A methionine on a helix of the target, the SEA domain of the Caenorhabditis elegans transmembrane cell adhesion receptor mua-3, marks the site reviewed here. Around it lie other nonpolar side chains, acidic residues and a stretch of strands.

Target sequence: VVESWNVPLWVVRDKEKPIVFSESFDNPQTPVYKDYSKRLEKGIEGCYPHTELKNAFVTAEVNDIVNPVLMNASYDTGLLFNTTVHFRKGMVHVPSDAYYQLIKYVTKENNNEVGDSELYLNPTQP

Starting minibinder, 63 residues: MSLKEFLIKKGVWPFDKASMSPEERRQQVRKIFKAIGEYRKQTGDDEQVDEEAIEIYALMAKQ

A model of the two together, with the target as the first chain:
């Protein structure tokens, strides 16, 4: 049995290239959507073992990719990923920990890269 | 007004996943994100909105 959290992530760079939103990113049928989703899901799976939630984490899934300006006008680059992260029930005691433990590891320990995905978060997240 | 109260007033909350197809859920989440953006613009307190939004994110994943 799992307990789930929505973890939106603002991703701004693919390797050395800044990401510019286009309609192909918000269409699940495109190769780039599928590629980024798989890379981010695997990247997140690589992050939680380095956090206090390592024994709680089960899996992550990308539900959507949207233009980040939707949530904040100053987010005028990159992609906003709508992800769901699944944990073993009863093992996440602070409601915000799913989000903060991931962001802390990525930004403080992993140079803003999500696992080994070569996708990079903006240092300031939603 | 709290973020949750704002979302209710805008007609985008509660988020009833069980009554929605996968595509309907994607579009509803986009509406919620947009409403959070509107709330952020109106309140002007990004830190408070970020804290309130995390709770909304947690509730969105549950059904």
């Amino acid at each position: 049995v799992v307990e789930s959290w929505n973890v939106p992530l603002w991703v701004v760079r693919d390797k050395e290239k800044p990401i510019v939103f286009s309609e192909s990113f918000d269409n699940p049928q495109t190769p780039v959507y599928k590629d980024y989703s798989k890379r981010l899901e695997k990247g997140i799976e690589g992050c939680y073992p380095h956090t206090e939630l390592k024994n709680a984490f089960v899996t992550a899934e990308v539900n959507d990719i949207v233009n980040p300006v939707l949530m904040n006008a100053s987010y005028d680059t990159g992609l906003l990923f709508n992800t769901t992260v699944h944990f073993r029930k009863g093992m996440v005691h602070v409601p915000s920990d799913a989000y903060y433990q991931l962001i802390k590891y990525v930004t403080k320990e992993n140079n803003n890269e999500v696992g080994d995905s070569e996708l990079y978060l903006n240092p300031t997240q939603p | 007004m709290s973020l949750k109260e704002f979302l209710i007033k805008k007609g985008v909350w509660p988020f009833d996943k069980a009554s929605m197809s996968p595509e309907e859920r994607r579009q509803q989440v986009r509406k919620i994100f947009k409403a959070i953006g509107e709330y952020r613009k109106q309140t002007g307190d990004d830190e408070q909105v970020d804290e309130e939004a995390i709770e909304i994110y947690a509730l969105m994943a549950k059904q």

All structures and binding outcomes here are computed predictions, not measurements.

That methionine is target M71, and the starting binder meets it with F33, I36 and R40 of helix 2. Earlier in the same helix, R26 and R30 form salt bridges to target aspartates. Binder helix 3 rests against target W5, N6, P8, Y99 and Y100. Each candidate is made from the baseline, the best design so far, and compared with it.

The R40Y candidate is predicted to bind about as tightly as the starting design, which remains the baseline. Binder R40 hydrogen-bonds to the backbone of target M71 and leans on N72, whereas tyrosine finds no lasting partner. The arginine's contacts may be worth little, or small shifts elsewhere may offset their loss.

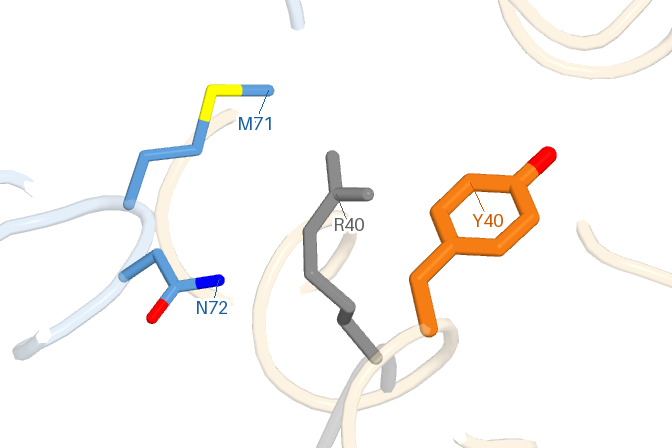
R40Y beside target M71 and N72, with the old side chain in gray, the new one in orange and target residues in blue. Here and below, any dashes link polar atoms that lie close in one sampled model; some don't hold up in repeat predictions, and the text doesn't count them.

For this binder, R30M severely hinders predicted binding and is dropped. Binder R30 forms salt bridges with target D26 and D64 while lying against V66. With methionine there, the binder cannot be placed reliably on the target. Methionine keeps a long side chain but has no charge, which suggests that pairing with the aspartates holds helix 2 in position.

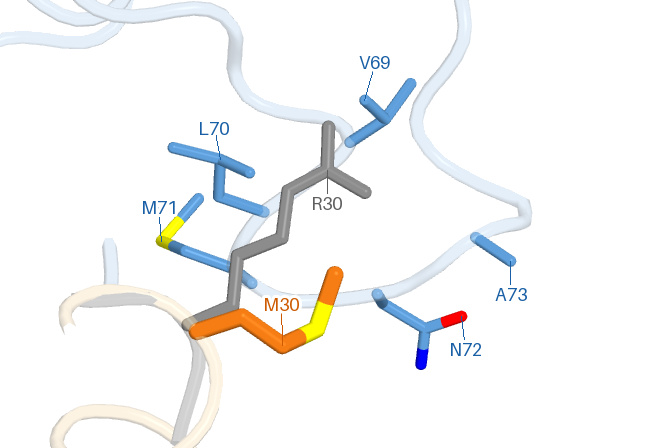
R30M, with the old binder overlaid on the new pose, near target V69, L70, M71, N72 and A73.

With F33L introduced, computed affinity holds about steady, and the baseline keeps F33. The binder's phenylalanine spans target M71, L80 and N82, while the smaller leucine reaches only M71. Binder R30 gains a hydrogen bond to the backbone of target I65, which may compensate. An aromatic ring appears optional here.

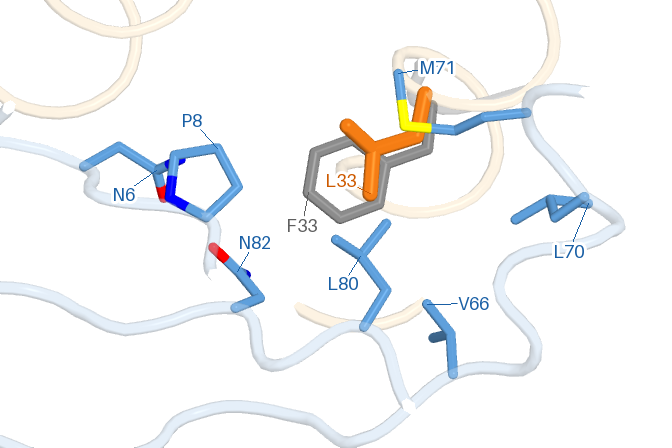
F33L among target N6, P8, V66, L70, M71, L80 and N82.

Candidate I54K shows essentially no change in predicted affinity and is not kept. Isoleucine in binder helix 3 contacts target Y99 and Y100, and lysine retains only Y99. The hydrocarbon part of lysine can lie along an aromatic ring, so it plausibly stands in for some of the isoleucine surface.

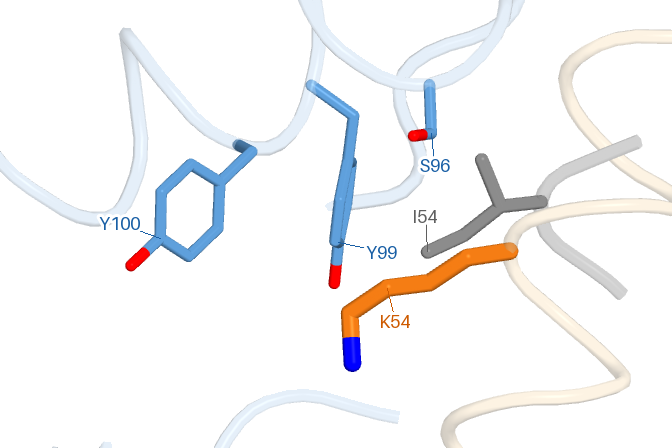
I54K with target S96, Y99 and Y100.

The modelled complex with R40M is slightly tighter, and this candidate becomes the baseline. The binder gives up the arginine's contacts with target M71 and N72, and methionine only grazes target P126. Binder R30 picks up target L70, but it does so with R40Y too, where there is no gain. The contacts do not clearly explain methionine's small advantage.

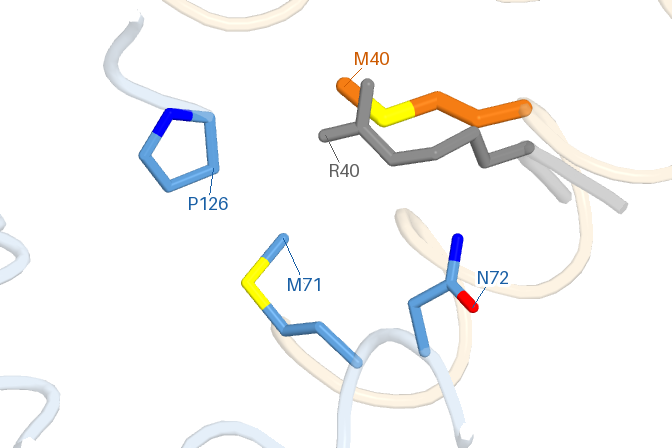
R40M with target M71, N72 and P126.

L59M is binding-neutral in the prediction, so L59 stays. Neither side chain at this position of binder helix 3 makes a persistent contact with the target, and exchanging one nonpolar residue for another leaves the interface as it is.

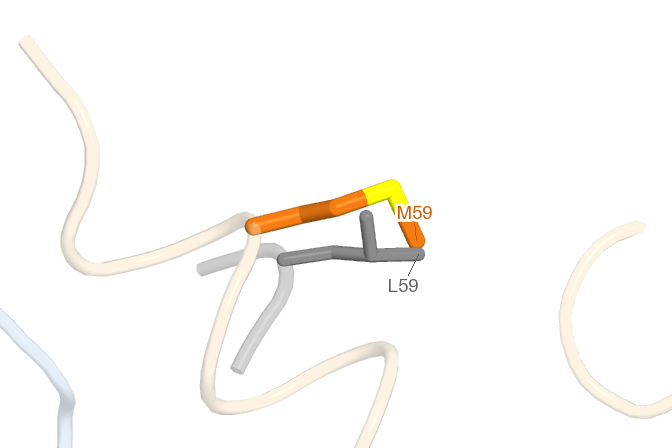
L59M, with no target residue near enough to draw.

With D45I in place, predicted affinity falls, and the edit is discarded. This binder loop residue has no stable target partner in either form. Elsewhere, helix 2 gains contacts, but binder Y57 loses target N6 and binder A61 loses W5 and N6. Aspartate often suits loop geometry better than branched isoleucine does, so the edit may shift how helix 3 sits.

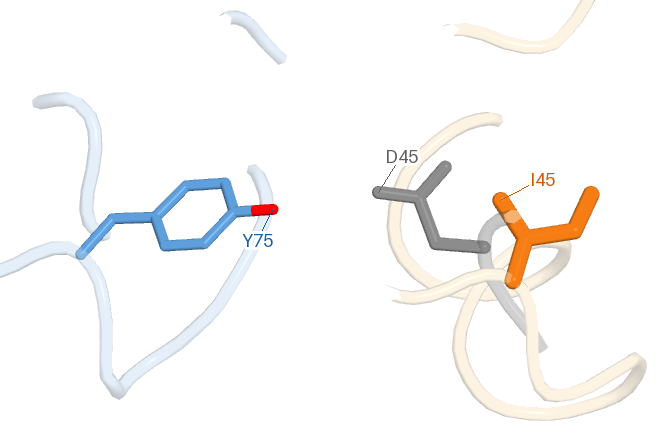
D45I near target Y75.

Candidate A58W brings a loss in computed affinity and is set aside. Both alanine and tryptophan at this helix 3 position touch target W5. With the larger ring, binder A61 loses target S4 and binder I36 loses target M71, despite some new contacts elsewhere. The bulk probably prevents the close fit that alanine allows.

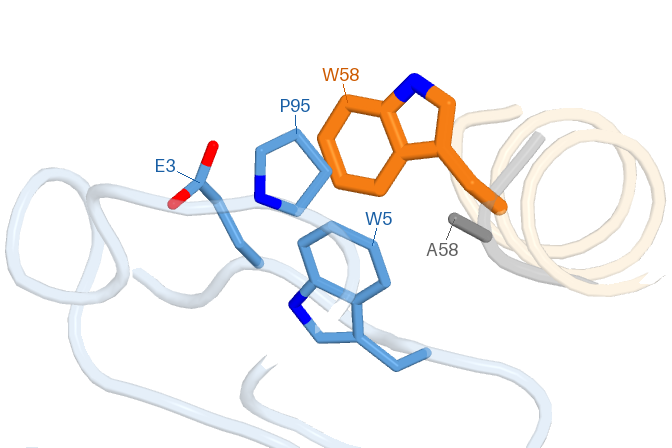
A58W with target E3, W5 and P95.

The Q28A candidate is expected to bind about as tightly as the baseline and is not carried forward. Position 28 in binder helix 2 stays clear of the target as either glutamine or alanine. Other contacts come and go, with no evident net effect.

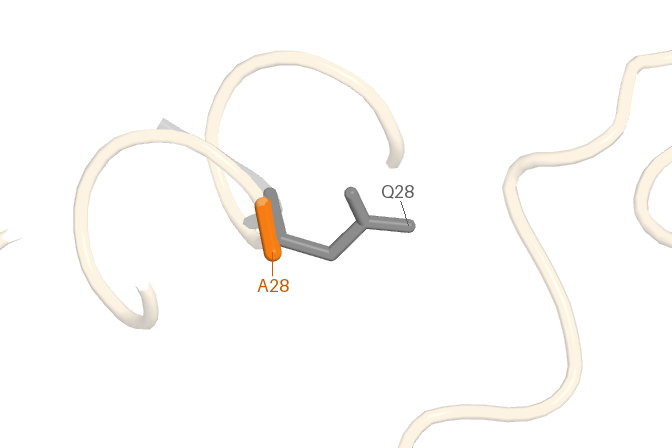
Q28A, with no target residue within drawing distance.

K34I hinders predicted binding, so the baseline retains K34. Either side chain in binder helix 2 rests on target L70, but with isoleucine, binder R30 loses L70, R26 stops packing against target D64, and F33 loses target N82. A stiff, branched residue may fit beside L70 less easily than flexible lysine, unsettling its neighbours along the helix.

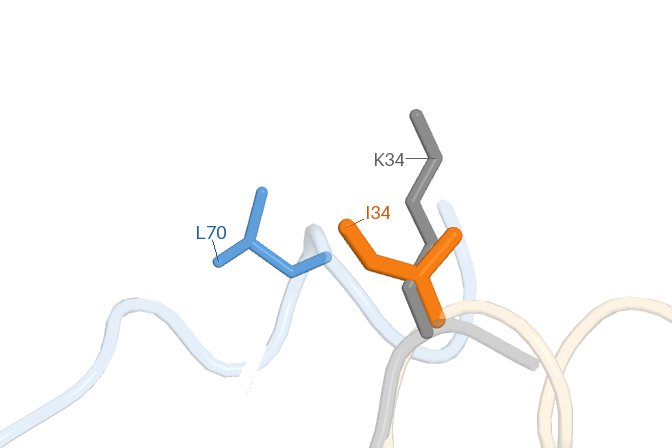
K34I beside target L70.

With E51V introduced, modelled affinity stays about level, and the baseline is unchanged. Glutamate in binder helix 3 just brushes target Y100, and valine makes no consistent contact. Binder Y57 trades target N6 for P126, Q63 gains a hydrogen bond to target S4, and I54 loses target Y100. These changes may roughly cancel.

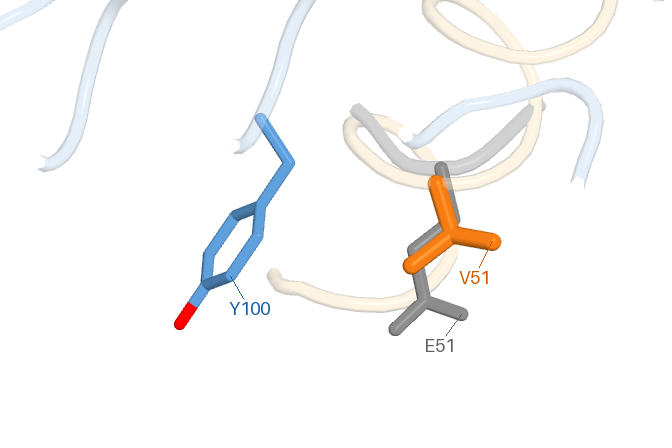
E51V near target Y100.

Candidate V29T gives a slight loss in predicted affinity and is left behind. Both residues in binder helix 2 only skim target N82, and the threonine hydroxyl gains no hydrogen bond to the target. Neighbouring binder R30 loses its packing against target V66 and L70, which may account for the small cost.

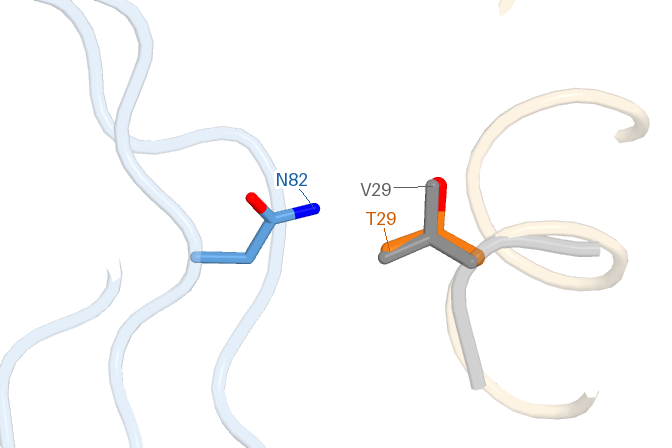
V29T beside target N82.

The A61R complex is predicted to be far weaker than the baseline, and the edit is rejected. Binder A61, near the end of helix 3, nestles against target S4, W5 and N6. The arginine candidate has no dependable binding arrangement, so its contacts cannot be read. A long, charged side chain probably lacks room where the helix runs so close to the strand.

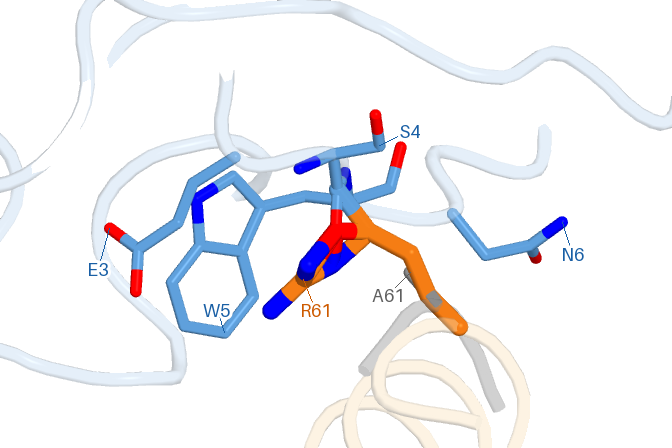
A61R with target E3, S4, W5 and N6.

For this binder, E55Y helps predicted binding, and it joins R40M in the baseline. Glutamate at this helix 3 position has no regular target partner, whereas tyrosine lies against target P95. Binder L59 now reaches P95 too, K62 meets target W5 and D50 meets target P126, though I54 loses target S96. Aromatic rings pack well against proline, a likely source of the gain.

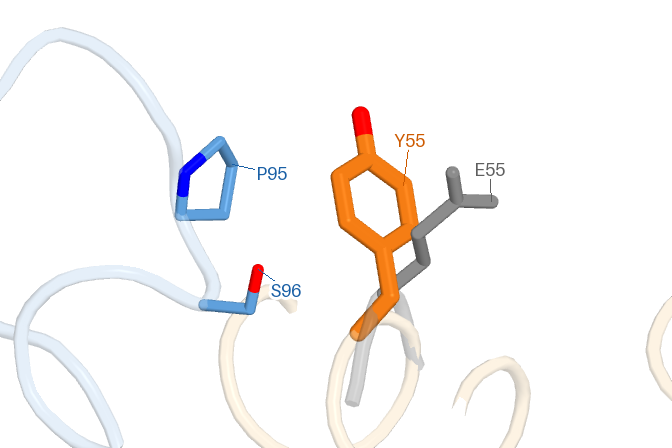
E55Y with target P95 and S96.

With E51A added, predicted affinity rises sharply, and the edit is kept. Alanine, like glutamate, makes only glancing contact with target Y100. Binder I54 regains target S96 and the backbone of Y57 hydrogen-bonds to target N6, while binder A61 loses N6. Alanine favors helices and may let helix 3 settle better. Removing the charge with valine brings no gain, although that candidate lacks Y55, so the comparison is imperfect. The contacts alone do not explain so large an improvement.

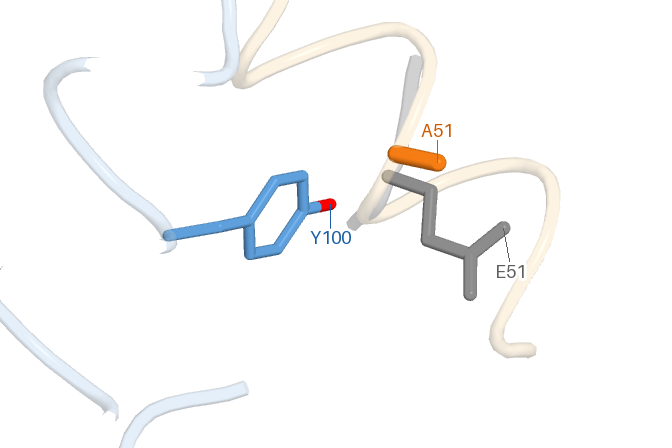
E51A near target Y100.

The best design overall is R40M+E51A+E55Y, which has a confidently modelled interface and is predicted to bind far better than the start.

Final sequence: MSLKEFLIKKGVWPFDKASMSPEERRQQVRKIFKAIGEYMKQTGDDEQVDAEAIYIYALMAKQ

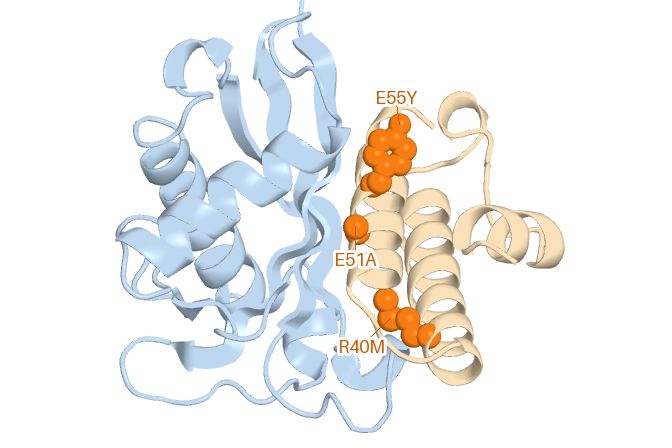
The whole final complex, with the target in pale blue, the binder in pale orange and the side chains of R40M+E51A+E55Y as orange spheres.

The predictions favor a binder that holds this target with both helix 2 and helix 3. On helix 2, they favor arginine at position 30 to pair with target D26 and D64, and nonpolar side chains at 33 and 36 to cover target M71. Leucine serves about as well as phenylalanine at 33. Lysine is preferred to isoleucine at 34, and methionine has a slight edge at 40.

On helix 3, they favor alanine at 51, tyrosine at 55 against target P95, and small residues at 58 and 61 beside the target strand. In the final model, binder A58 forms a backbone-to-backbone hydrogen bond with target N6, and I54 covers target Y99 and Y100. Binder Y57, which is never varied, lies along target N6 to P8 and hydrogen-bonds to N82 and the T83 backbone. The predictions argue most strongly against removing the arginine at binder position 30 or adding one at 61. They also disfavor bulk at 58, isoleucine in the loop at 45 and, mildly, threonine at 29.